User: The target is a DUF2255 family protein from Actinomycetes: MTPEELTLVCAAEELEIAARRWTPIWVVCVGAHPYVRSWYRRDTGWFAHVLKAGRAAVRVPGLQIDVTVEDIGALPAGLRSDIDAAYRTKYGRYGAGGVGPMVTDAAAATTLRLS

The starting design is an 83-residue minibinder: SQAKKNAAIPFKYFLMLLISEEEAEAVMKYLSEHEKILDKLLALFTKPVDEEDITPATLVKNPEAPKKLFNRIMKNYKKESGQ

The predicted pose of the binder on its target:
Amino acid sequence: MTPEELTLVCAAEELEIAARRWTPIWVVCVGAHPYVRSWYRRDTGWFAHVLKAGRAAVRVPGLQIDVTVEDIGALPAGLRSDIDAAYRTKYGRYGAGGVGPMVTDAAAATTLRLS
Amino acid sequence: SQAKKNAAIPFKYFLMLLISEEEAEAVMKYLSEHEKILDKLLALFTKPVDEEDITPATLVKNPEAPKKLFNRIMKNYKKESGQ
């Protein structure tokens, strides 16, 4: 992923990921990497599909690219904390019912790194 | 049982899209005392059918989306419980 591509992905409100179809999901960035999570389960359709493939097409306004998908569910505590904070900062305006599910232990176990 | 614990907290937060935090906590307290009901509701909440469109991104943008999901869960619960 180029620096320009990373800038567009990280600035986007939502990312669409191509599984069986284009699925709108949340995306956050920590350091040089975008991260995504399943809301509540590893066996959701888009998450399971993308994890099995190890890669996916993603799109945001102005960009469509193929990315490598890495399962980092057992995150180091510092990175976990940074990703959780990124979700709260980016999506906290929707209230605890919106962002809360994304910063649980269950959600953190579904963390994928895009590259 | 760990999978059940992992789903209970997301289910409480899902309820908070529909009702207040205090009301959601009261519901979860009631369900914790009625484990068979809780187990079935959590299974229905986590069932993978149709969740390609059920993500935080879609749920927060359309106020009807959480209602539709809740109504689906309750309809299936009544159907499967046989009451």

How does it sit?

Model: The binder's F45, P56 and L59 gather around target W39, while P10, F45 and T46 meet target Y40. Binder Y13 lies across target A96, G100 and P101, and binder K61 pairs with target E14. All structures and outcomes here are computed, not measured.

User: So if I introduce Y13W/T55I/A57G, does binding go down?

Model: Yes, predicted binding drops. W13 trades target T104 for G97, I55 loses a hydrogen bond to target P24's backbone, and G57 gives up alanine's packing. Any of these could contribute.

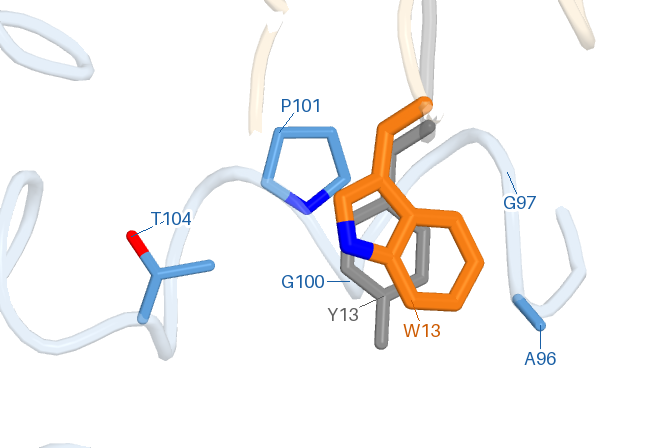
Y13W beside target A96, G97, G100, P101 and T104, with the old side chain gray, the new orange and target residues blue. The close-ups each come from a single predicted structure, whose polar contacts are dashed; a bond that most other predictions lack is treated as absent in the text.

User: For D53I/L59S/K61S, which way does binding move?

Model: Downward, by prediction. This mutant cannot be placed reliably, but its serines remove the leucine that covered target W39 and the charge that paired with target E14, both plausible costs.

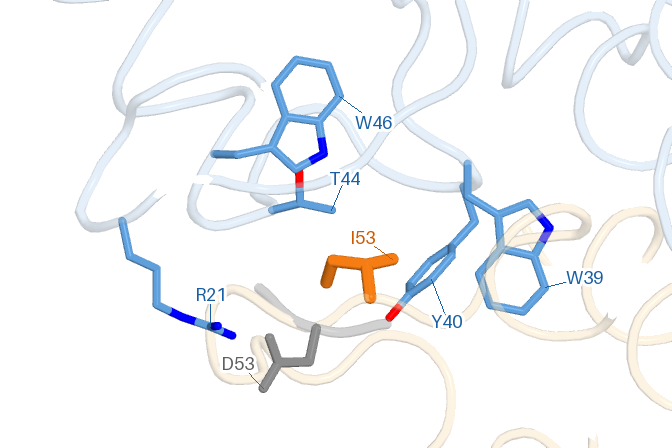
D53I, overlaid on the earlier pose, near target R21, T44 and W46.

User: True or false: N6K/E51Y would cost some binding.

Model: False; predicted binding is retained. K6 loosens contact with target A106, and Y51 only grazes target R41. The starting design remains the running best.

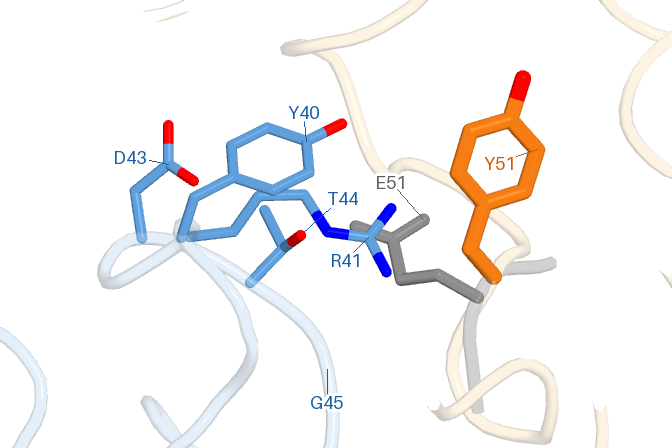
E51Y near target Y40, R41 and T44.

User: Does P10A/E52D make it bind better?

Model: Yes, predicted binding rises sharply, and both edits enter the running best. A10 still rests against target Y40. The shorter D52 gives up hydrogen bonds to target T23 and W46 and merely brushes R21. These contacts don't explain the gain, and neither edit can be credited alone.

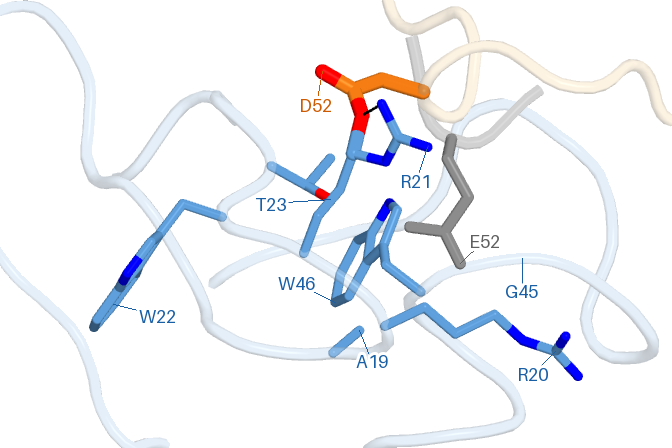
E52D near target R21, T23, G45 and W46.

User: Claim: A7L/F45M/D53F and the running best bind about equally. True or false?

Model: False; the mutant is predicted to bind far worse. M45 keeps target Y40 but loses W39, L7 has no stable contact, and F53 leans on target R21. Methionine may be a poor substitute for a flat ring against two aromatic residues.

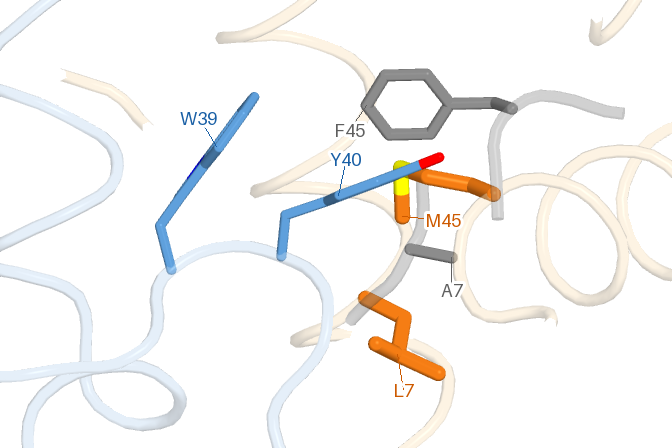
F45M and A7L with target W39 and Y40.

User: If I introduce N6R/D52P, does binding go down?

Model: Yes, it drops in the prediction. R6 still meets target A106, and P52 gains packing against target R21, so the contacts offer no clear cause. Proline may strain the binder's third helix.

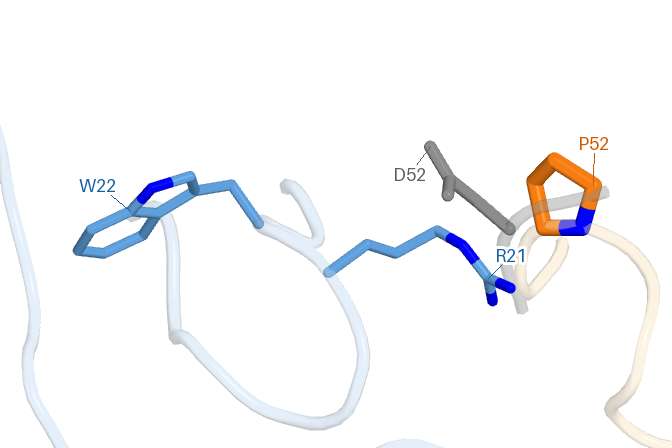
D52P beside target R21 and W22.

User: For T46E/I54Y, what is the direction of any change?

Model: Essentially none is predicted, so neither edit is kept. E46 adds a hydrogen bond to target Y40 and packing against R41, while Y54, like isoleucine, only skims target W39. Extra contacts need not improve a design.

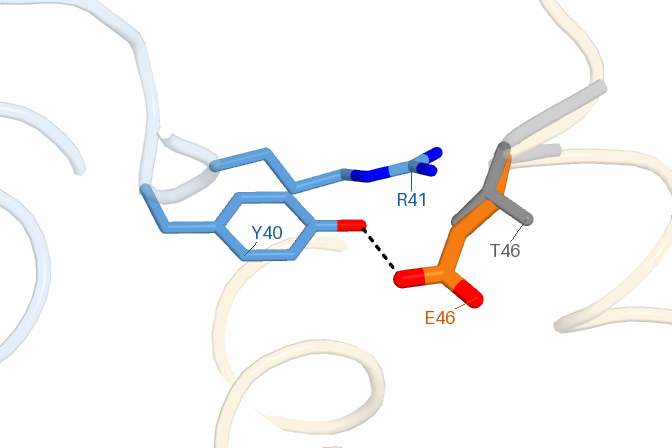
T46E beside target Y40 and R41.

User: True or false: F14V/F45R would cost some binding.

Model: True, and the predicted loss is large. R45 abandons target W39 and Y40, and V14 loses a faint touch on W39. Binder N6, Y13 and M16 shed contacts too. As with methionine, this suggests the aromatic patch prefers phenylalanine at binder position 45.

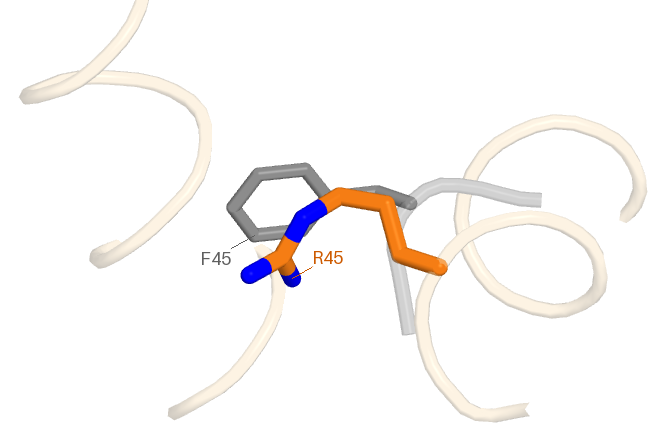
F45R, with the old binder overlaid on the new pose.

User: Does L17V/D53S improve binding?

Model: No, it is expected to bind worse. V17 still meets target G97, but S53 loses a slight contact with target T23, and binder Y13 leaves target A96. Valine, less suited to helices than leucine, may unsettle the first helix.

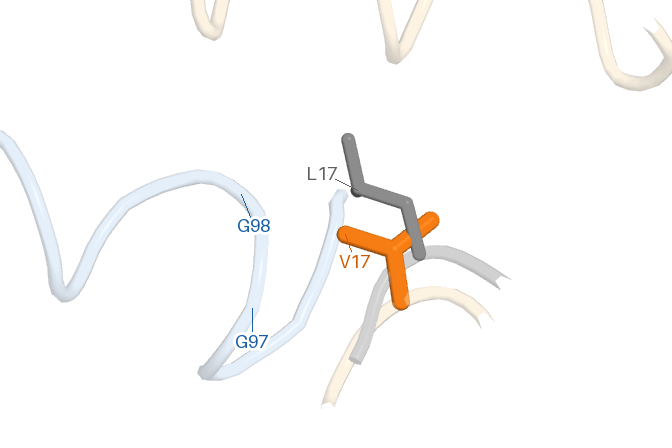
L17V beside target G97 and G98.

User: Claim: E23Q/K40R/N62D binds about as well as the running best. True or false?

Model: False; it is predicted to bind better, and all three edits carry forward. None of these positions holds the target before or after, so the effect is presumably indirect. Elsewhere, binder V49 gains target W39, and binder D50 forms hydrogen bonds with target R20 and T44.

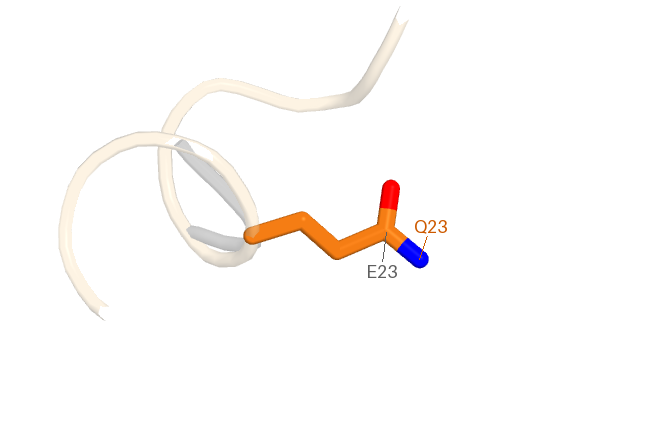
E23Q, with no target residue close enough to draw.

User: So if I introduce N6L/Y13N/D50N, does binding go down?

Model: Yes, predicted binding falls steeply. All three positions disengage: 6 from target A106, 13 from target A96, G100 and P101, and 50 from target R20, T44 and G45. A small polar asparagine probably cannot cover the helical surface that tyrosine's ring did, though the blame may be shared.

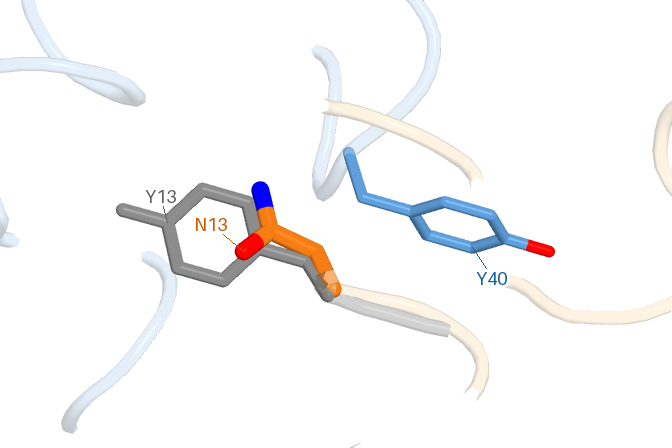
Y13N and target Y40, with the old binder overlaid on the new pose.

User: For Y13N/D53Y/K61E, which way does binding go?

Model: Far downward in the prediction, with no dependable pose. In the running best, D53 forms salt bridges with target R20 and R21. This mutant removes that charge and the Y13 ring, and puts an acid where lysine paired with target E14, possibly causing repulsion.

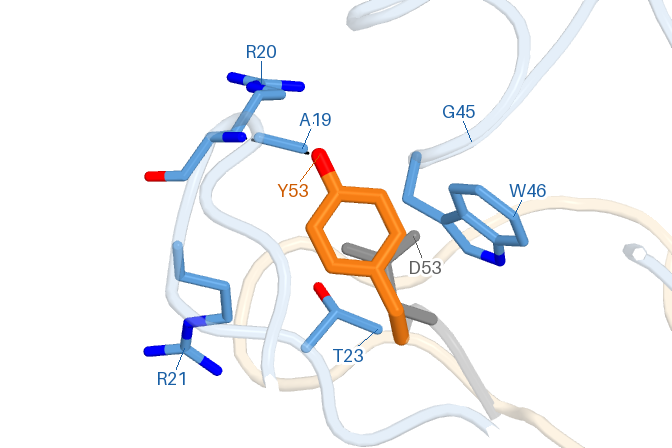
D53Y near target R20, R21, T23 and W46.

User: True or false: T46E/P48F would cost some binding.

Model: False; it gains predicted binding and becomes the running best. E46 adds a hydrogen bond to target Y40 and a salt bridge to R41, while position 48 stays off the interface. That bridge was absent in T46E/I54Y and may matter, but the background and companion edit also differ.

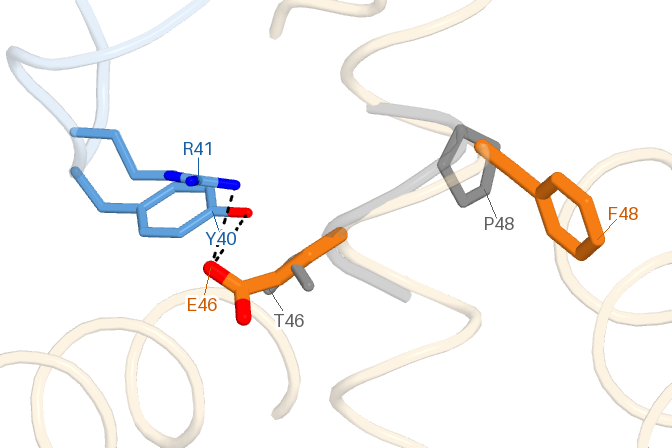
T46E and P48F with target Y40 and R41.

User: Does E46D/V49L/A57I make it bind better?

Model: No, modelled binding is worse. D46 keeps glutamate's contacts, L49 adds target Y40, and I57 trades target I25 for E14 and P24. However, binder P56 and V60 lose target P101 and W26 respectively, so the added bulk may displace the fourth helix.

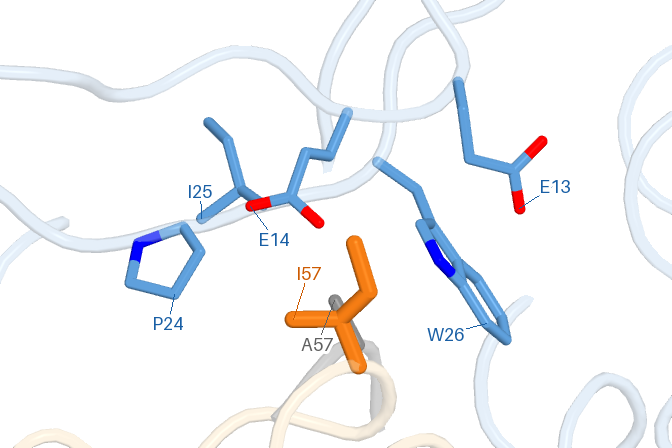
A57I among target E14, P24, I25 and W26.

User: Claim: D53L/T55Y and the running best bind about equally. True or false?

Model: False; the mutant is predicted to bind worse. L53 still touches target R21 but loses the salt bridges to it and R20. Y55 lies against target T23 and W46, without threonine's hydrogen bond to P24. Packing apparently fails to replace these polar links.

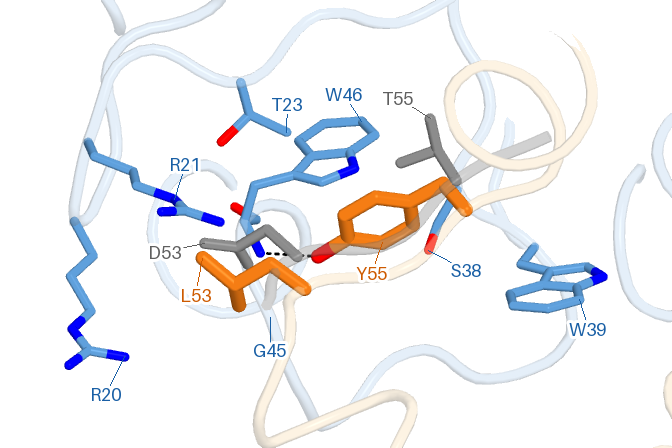
T55Y and D53L near target R20, R21, T23 and W46.

User: If I introduce N6I/V60Y, does binding go down?

Model: Yes, computed binding drops. I6 adds target Y40, and Y60 adds hydrogen bonds to the backbone of target Y94 and G98. Yet binder A7, D53 and P56 all lose packing, so these gains may come at the expense of the wider fit.

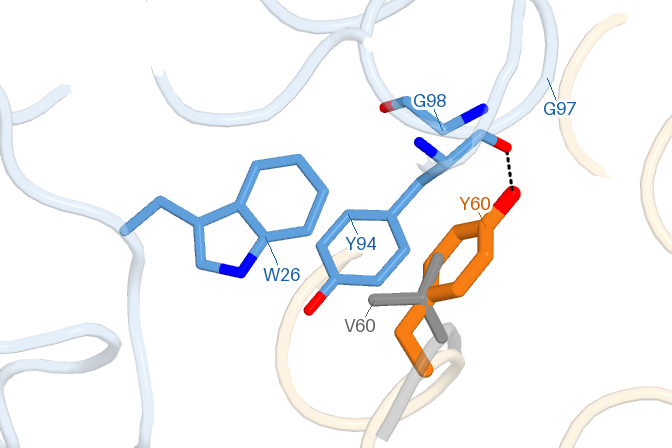
V60Y beside target W26, Y94 and G98.

User: Which design is best overall?

Model: The one carrying P10A/E23Q/K40R/T46E/P48F/E52D/N62D, which has a confidently modelled interface and is predicted to bind far better than the start: SQAKKNAAIAFKYFLMLLISEEQAEAVMKYLSEHEKILDRLLALFEKFVDEDDITPATLVKDPEAPKKLFNRIMKNYKKESGQ

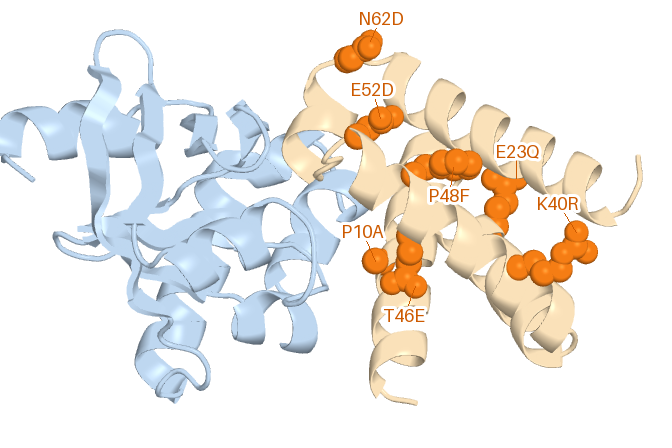
The final complex, target pale blue and binder pale orange, with side chains that differ from the start as orange spheres.

User: What does this target want from a binder?

Model: The predictions favor a hydrophobic center, with binder F45 against target W39 and Y40, supported by V49, P56 and L59. They also favor binder Y13 and L17 along the target helix around G97, and modest side chains, A57 and V60, beside target W26.

Around that center they favor complementary polar groups: binder E46 for target R41, binder D50 and D53 for the target's R20 and R21 loop, binder K61 for target E14, and binder T55 for target P24's backbone.

They disfavor losing the rings at binder positions 13 and 45, removing the charges at 53 and 61, or adding bulk at 55, 57 and 60. Since every mutant combines edits, each of these preferences is an inference.